Target, a peptidylprolyl isomerase from Flavobacterium (possibly one domain of it): MSHFFWNKAKINLDLIPQTINPLKMKRILAIFVLFFAFGLSSYAQERNENFVTLAKKDSKDVVTLLQLGDKEEIDFFNLFYYKYDEQSKTSSDERKKVIANVITKKLEASLTAENFDKLKRNTALFERVIN

Starting binder, a 121-residue nanobody: QVQLVESGGGLVQAGGSLRLSCAASGFTFFVLEAAWYRQAPGKEREWVAAISGIGGSTRYADSVKGRFTISRDNAKNTVYLQMNSLKPEDTAVYYCNVKAFRPDFTLVNYWGQGTQVTVSA

Structure prediction before any mutation:
């Protein structure tokens, strides 16, 4: 029984529709965490595999361009996963522009001025990671 | 090593205010979501408030809307819960919760150890 839950994360979850409703998923994860969090500091949770794939590529390309390390890679992965997750919750072009502005401001705050300029000069990559 | 440490709890009279803090360490500066939960004696832990991502949208349980405000300070890597107009029913241990990816790309909920809030009549 417990082995089945762990194995669902990579193979079975791709075959089972796990992302029908993000709000329902958050409720399920919160209940699950409450059940298992008595005395524990952290738990593994279900993730959207499409967003993971996209955010991994975005993050890897940025840190490769800027010659940054593993710390920045996971930071930017979290940021880009956040972007895809928030975009999935809206069909509004206006809301998507707000998200892009948030991503841009966080990149600017997280990078040196030189690295941010270098990223922006790579127009194809910059437009991809903010949109 | 990720750690969450709550502070700011204590004893307060009904109608009073408290500000809870949750200091995160071992994180990078981006998280997907931060939240506050509470557990009263003899009750199940319940969700109180959440703030998405990089200080995006906020959400509140109906029982605390208009009285509680969740916020975050990204420079200090800290999440706050401002609690105003406190009622005896708000008495509980308050827990900080953060959702973020580990360096191995596992999505994880992190929990603090909790801070006691007691509201006297």
């Amino acid at each position: 029984m417990s082995h089945f839950f762990w194995n669902k994360a990579k193979i079975n979850l791709d075959l089972i529709p796990q992302t029908i409703n993000p709000l329902k998923m958050k409720r399920i994860l919160a209940i699950f965490v409450l059940f298992f969090a008595f005395g524990l500091s952290s738990y593994a949770q279900e993730r959207n595999e499409n967003f993971v794939t996209l955010a991994k590529k975005d993050s890897k390309d940025v840190v490769t361009l800027l010659q940054l390390g593993d710390k920045e890679e996971i930071d930017f992965f979290n940021l880009f996963y956040y972007k895809y997750d928030e975009q999935s919750k809206t069909s509004s072009d206006e809301r998507k522009k707000v998200i892009a502005n948030v991503i841009t401001k966080k990149l600017e705050a997280s990078l040196t001025a030189e690295n941010f300029d270098k990223l922006k000069r790579n127009t194809a990559l910059f437009e991809r990671v903010i949109n | 090593q990720v750690q969450l440490v709550e502070s700011g709890g204590g004893l307060v009279q009904a109608g009073g205010s408290l500000r809870l803090s949750c200091a995160a360490s071992g994180f990078t500066f981006f998280v997907l979501e931060a939240a506050w939960y509470r557990q009263a004696p003899g009750k199940e832990r319940e969700w109180v408030a959440a703030i998405s991502g990089i200080g995006g949208s906020t959400r509140y349980a109906d029982s605390v809307k208009g009285r509680f405000t969740i916020s975050r300070d990204n420079a200090k890597n800290t999440v706050y819960l401002q609690m105003n107009s406190l009622k005896p029913e708000d008495t509980a241990v308050y827990y900080c919760n953060v959702k973020a990816f580990r360096p191995d790309f596992t999505l994880v909920n992190y929990w603090g150890q909790g801070t006691q809030v007691t509201v006297s009549a």

The site combined a target loop, S41 to R47, with a helical surface that included F77, N78, L79, Y81 and Y82. The nanobody's CDR3 ran along the loop and reached the helices, while CDR1 and CDR2 lay against the helical surface. Residues are numbered sequentially along each chain, without an antibody numbering scheme. All structures and binding outcomes were computed, and nothing was measured. Each variant was compared with its parent, the best design up to that point.

F101Y, in CDR3, was strongly disfavored by the calculation. In the parent, F101 sat among target R47, V52, F77, N78 and Y81, and its backbone formed a hydrogen bond to N78. The variant could not be placed reliably on the target. Tyrosine adds only a hydroxyl, which suggests that this largely nonpolar pocket lacked either room or a partner for it.

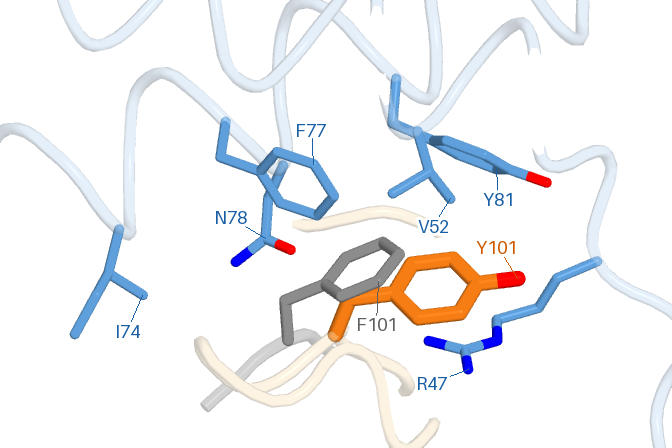
F101Y with target R47, V52, I74, F77, N78 and Y81, showing the old side chain in gray, the new one in orange and target residues in blue. Here and below, any dashes link polar atoms that lie close in one sampled model; only those that persist from model to model count as bonds in the text.

L32I, in CDR1, was predicted to impair binding. L32 had rested against the rings of target Y81 and Y82, whereas the isoleucine variant had no well-defined binding mode. The two residues are equally large and similarly hydrophobic, so the difference probably lay in shape, with isoleucine branching closer to the backbone.

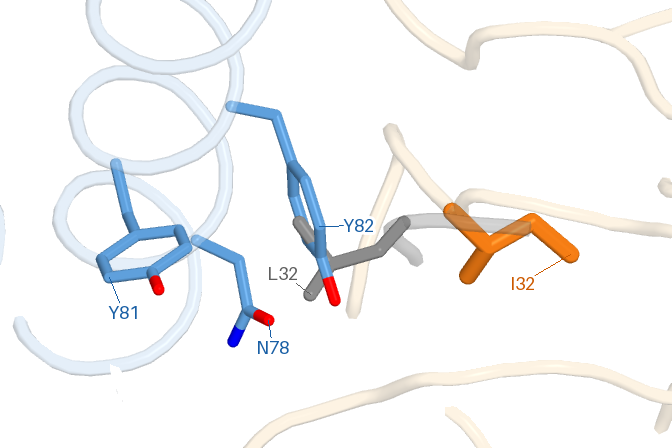
L32I beside target N78, Y81 and Y82.

With F101M, predicted affinity decreased sharply, and the placement of the nanobody became uncertain. Methionine is hydrophobic but flexible, and it offers no flat face to target F77 and Y81. Hydrophobicity alone therefore appeared insufficient in this pocket.

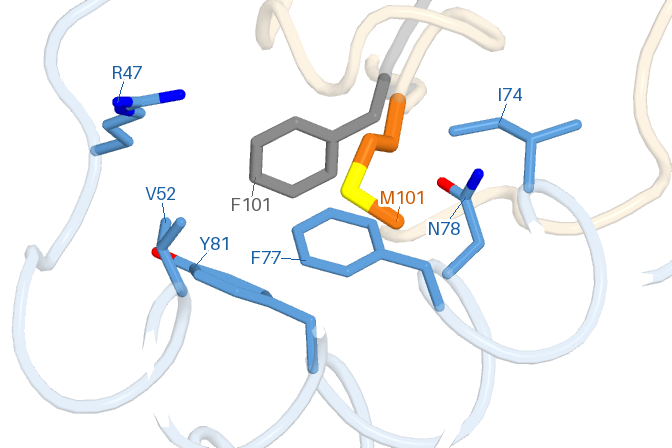
F101M, overlaid on the parent's pose, with target R47, V52, I74, F77, N78 and Y81.

The combination of T28K, L107E and Y110E was predicted to destabilize the complex severely. In the parent, T28 of CDR1 was hydrogen-bonded to target D75. In CDR3, L107 paired its backbone with that of target Q45 and lay against Q45 and R47, while Y110 touched target S42. Although the new charges might have complemented D75 and R47, no dependable complex emerged. The loss could not be assigned to any one substitution.

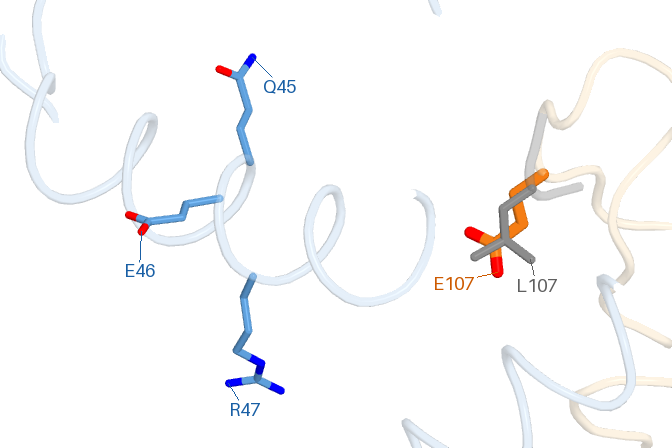
L107E, one of the variant's substitutions, with target Q45, E46 and R47.

L107V alone was also predicted to impair binding greatly, and it left the binding mode unresolved. Valine retains the backbone groups that bonded to target Q45, but it is shorter than leucine and branched at the beta carbon. It may have failed to cover the aliphatic parts of Q45 and R47.

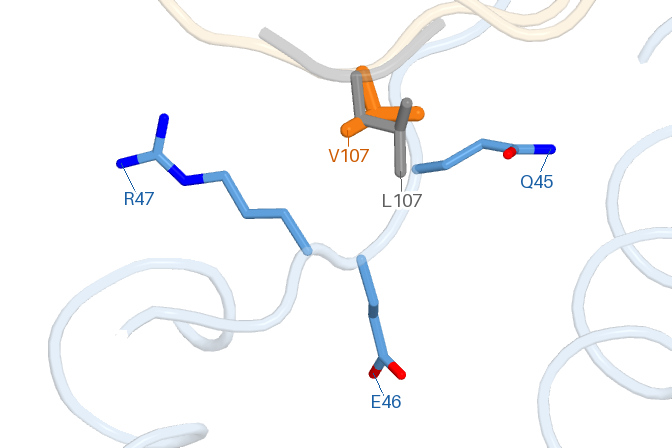
L107V, overlaid on the parent's pose, with target Q45, E46 and R47.

L107I caused a large decrease in predicted affinity as well, again without a reliable placement. Because isoleucine restored the volume of leucine, size alone could not explain the sensitivity of this position. The fit against the target loop seemed to depend on leucine's particular shape.

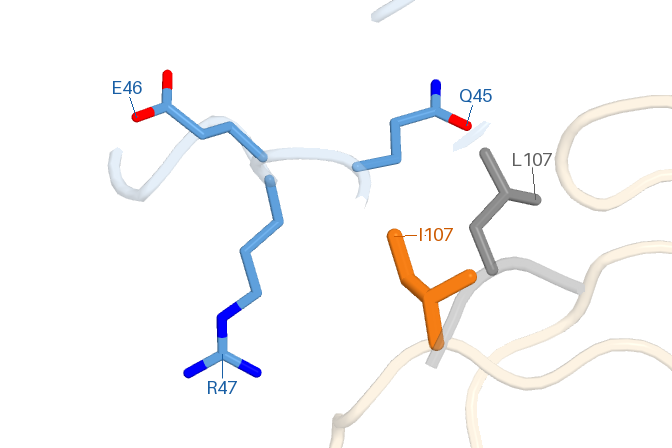
L107I beside target Q45, E46 and R47.

T28N was strongly favored by the calculation. The threonine's hydrogen bond to target D75 disappeared, and the asparagine only grazed target K71 and D75. Elsewhere in CDR1, F30 lost contact with target D75 and F76, V31 reached target K106, L32 reached target N78, and E33 formed a salt bridge with target K89. The contacts of N28 itself did not explain the gain, which may have come from a resettling of the whole loop. This variant became the parent.

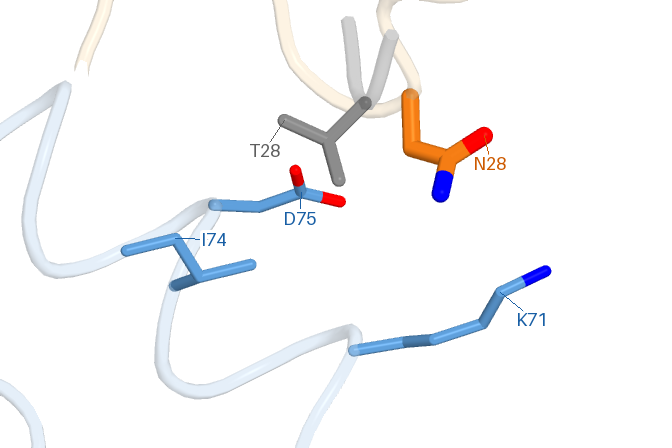
T28N near target K71, I74 and D75.

On the new parent, L107Y was predicted to destabilize the complex markedly. Leucine had kept its backbone pairing with target Q45 and its contacts with Q45 and R47, but the tyrosine variant could not be positioned with confidence. A long, rigid ring was apparently no better suited to this spot than the beta-branched side chains.

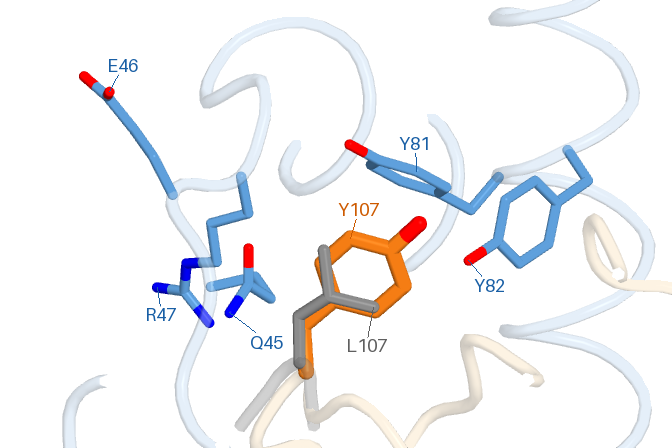
L107Y, overlaid on the parent's pose, with target Q45, E46, R47, Y81 and Y82.

Predicted affinity decreased with L32F. In this parent, L32 touched target N78 and Y82, whereas the phenylalanine made no persistent contact and the nanobody shifted. F30 settled against target L79 and S110, and E33 exchanged its salt bridge to target K89 for contact with Y82. Together with L32I, this suggested a space that matched leucine better than either its isomer or a larger ring.

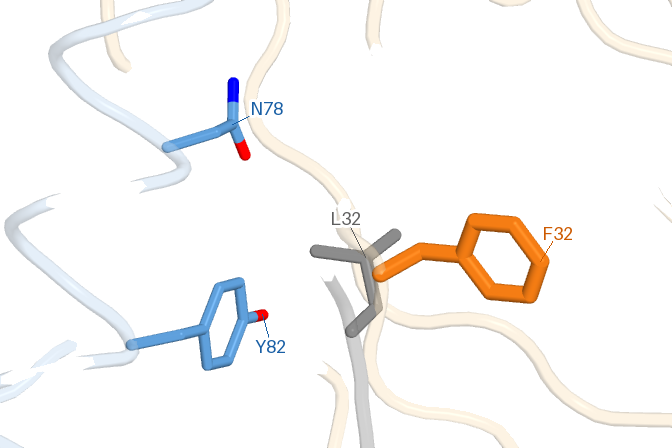
L32F beside target N78 and Y82.

L107I, tested again in the T28N background, was heavily disfavored by the calculation. Leucine's contacts with target Q45 and R47 once more gave way to an uncertain binding mode. The change in CDR1 had evidently not relaxed the requirement in CDR3.

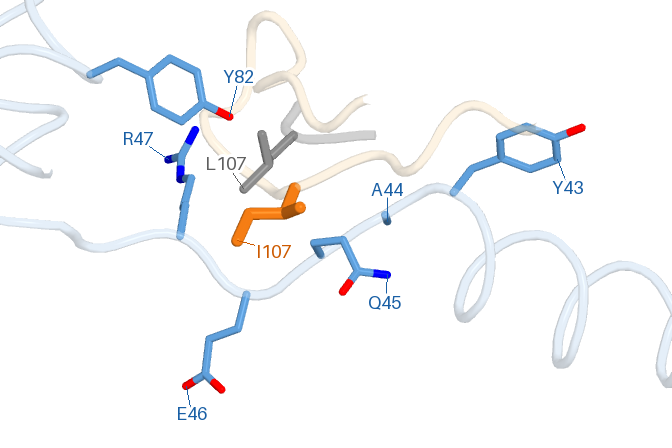
L107I, overlaid on the parent's pose, with target Y43 through R47 and Y82.

V31S, in CDR1, left predicted affinity essentially unchanged. Valine had touched target L79 and K106, and serine retained only L79. The K106 contact thus seemed to contribute little, and the position tolerated a small polar residue. The substitution was not carried forward.

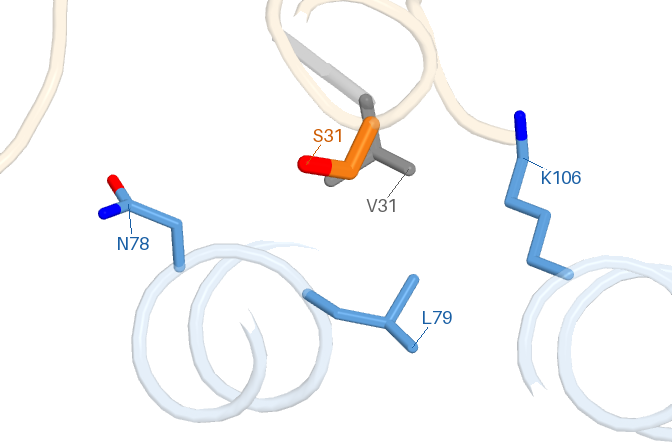
V31S with target N78, L79 and K106.

F101L was predicted to impair binding severely. No credible arrangement replaced the one in which phenylalanine sat among target R47, V52, F77, N78 and Y81. With tyrosine, methionine and leucine all disfavored, the simplest inference was that the pocket needed an aromatic ring with no polar group at its tip.

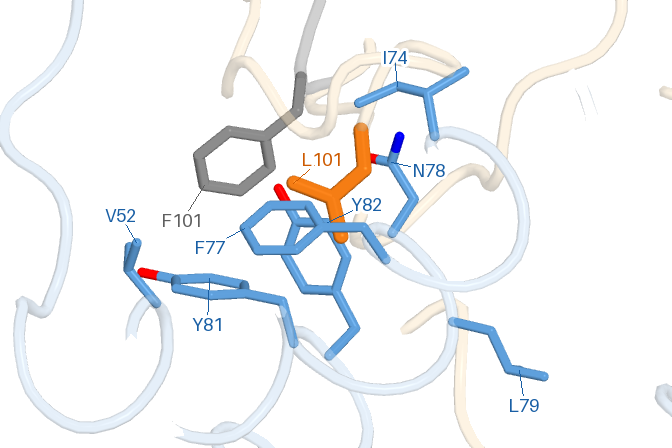
F101L, overlaid on the parent's pose, with target V52, I74, F77, N78, L79, Y81 and Y82.

L107N lowered predicted affinity steeply and gave no trustworthy placement. Asparagine branches at the same carbon as leucine, but its planar, polar amide is a poor substitute for methyl groups against the aliphatic parts of target Q45 and R47. The series suggested that both the shape and the nonpolar character of leucine mattered.

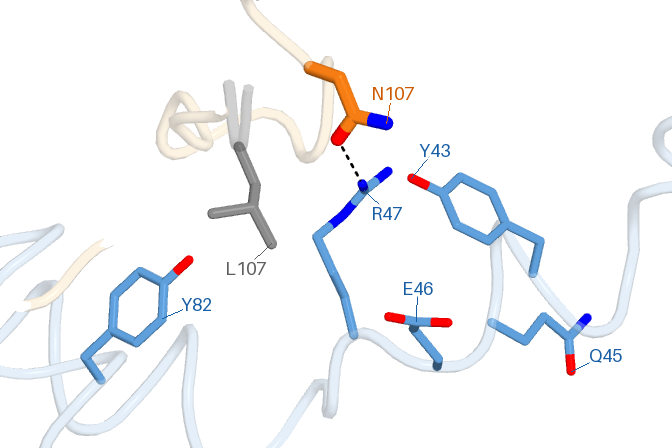
L107N with target Y43, Q45, E46, R47 and Y82.

The calculation was about neutral toward S57R, in CDR2. The serine's hydrogen bond to target E86 became a salt bridge, but the arginine also lay against the like-charged target K89. At the same time, E33 lost its salt bridge to K89, and V31 and L32 lost their contacts with target K106 and N78, respectively. These effects may have cancelled, and the parent was retained.

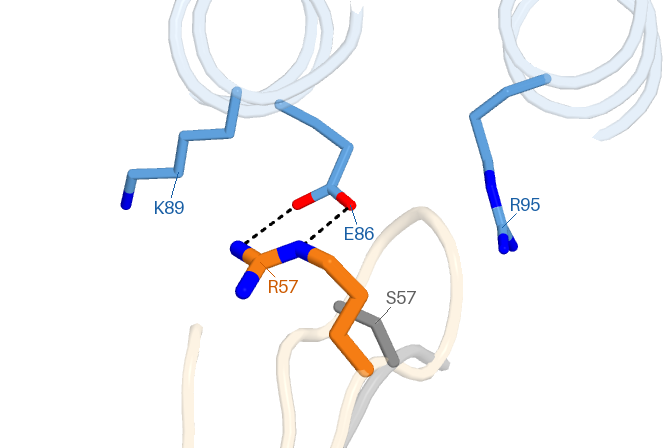
S57R with target E86, K89 and R95.

Together, V31A, I54F and S57T were predicted to improve binding. In CDR2, I54 had contacted target Y82, E86, I99, V102 and I103. F54 kept these contacts, added target K83 and formed a backbone hydrogen bond to target R95. A31 kept target L79 but lost K106, and T57 only brushed R95 in place of the serine's bond to E86. E33 lost its salt bridge to target K89 but also escaped the like charge of target D85. A larger ring on this mostly hydrophobic patch was a plausible source of the gain, although no variant isolated it. All three substitutions passed into the new parent.

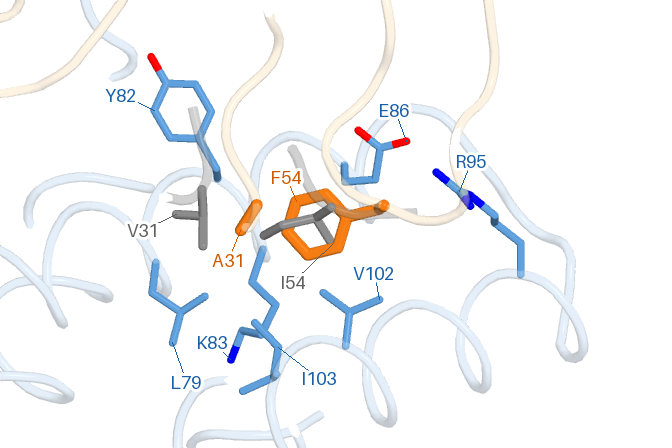
I54F and V31A with target L79, Y82, K83, E86, R95, V102 and I103.

F105G, in CDR3, produced a large decrease in predicted affinity. F105 had lain against target K56, I74 and F77, with a backbone hydrogen bond to target R47, and the glycine variant had no clear binding mode. Removing the ring probably both uncovered a nonpolar surface and loosened the loop that carried F101 and L107.

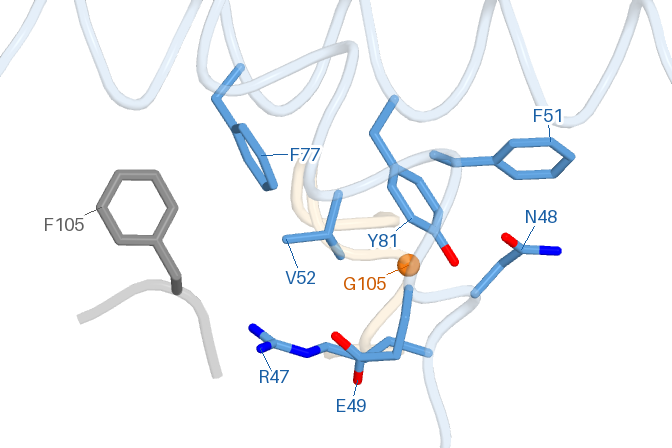
F105G, overlaid on the parent's pose, with target R47, N48, E49, F51, V52, F77 and Y81.

A100V, also in CDR3, was predicted to stabilize the complex. Alanine had made only glancing contact with target N78 and Y82, and valine merely skimmed N78. The nanobody shifted, however, so that F30 regained target D75 and F76 and L32 regained target Y81. F54 lost target K83 and E86 as well as its backbone bond to R95. Direct contacts at position 100 did not account for the improvement, which may have reflected altered support for the neighboring loops. The substitution was kept.

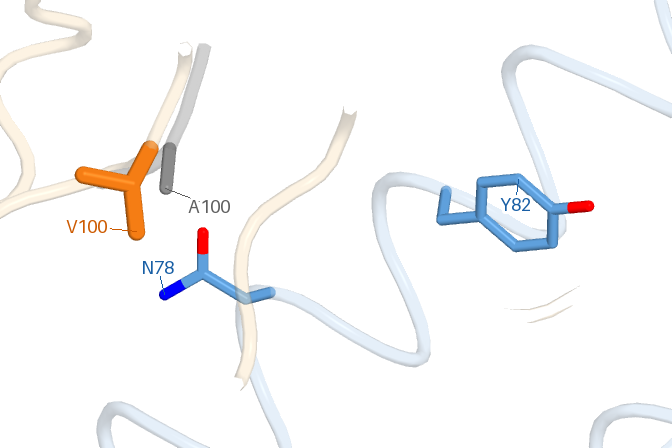
A100V near target N78 and Y82.

The best design overall carried T28N, V31A, I54F, S57T and A100V. It was strongly favored over the starting nanobody by the calculation, and its interface was predicted with confidence.

Final binder: QVQLVESGGGLVQAGGSLRLSCAASGFNFFALEAAWYRQAPGKEREWVAAISGFGGTTRYADSVKGRFTISRDNAKNTVYLQMNSLKPEDTAVYYCNVKVFRPDFTLVNYWGQGTQVTVSA

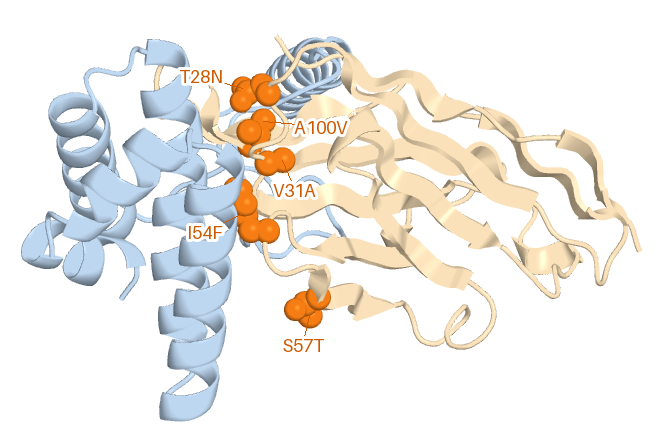
The final complex, with the target in pale blue, the binder in pale orange and the side chains that differ from the start as orange spheres.

Overall, the predictions favored a binder that held the target loop and the adjacent helices with closely fitted hydrophobic side chains in CDR3. They favored phenylalanine at 101 in the pocket lined by target R47, V52, F77, N78 and Y81, and leucine at 107 against target Q45 and R47. Phenylalanine at 105 covered target K56, I74 and F77, although it was compared only with glycine. All three residues also formed backbone hydrogen bonds to the target.

On the helical surface, leucine was preferred at 32, against target N78, Y81 and Y82. F30, which was never varied, covered target D75, F76, L79 and K106. F54, introduced as part of a group, finally lay against target N78, L79, Y82 and K106, while binder S52 touched Y82 and the backbone of G55 bonded to it. Asparagine at 28 and valine at 100 were favored despite little direct contact, whereas positions 31 and 57 tolerated change.

The predictions argued against removing the ring at 105 and against even conservative replacements at 32, 101 or 107. They also gave no support for adding charged residues simply because an opposite charge lay nearby on the target.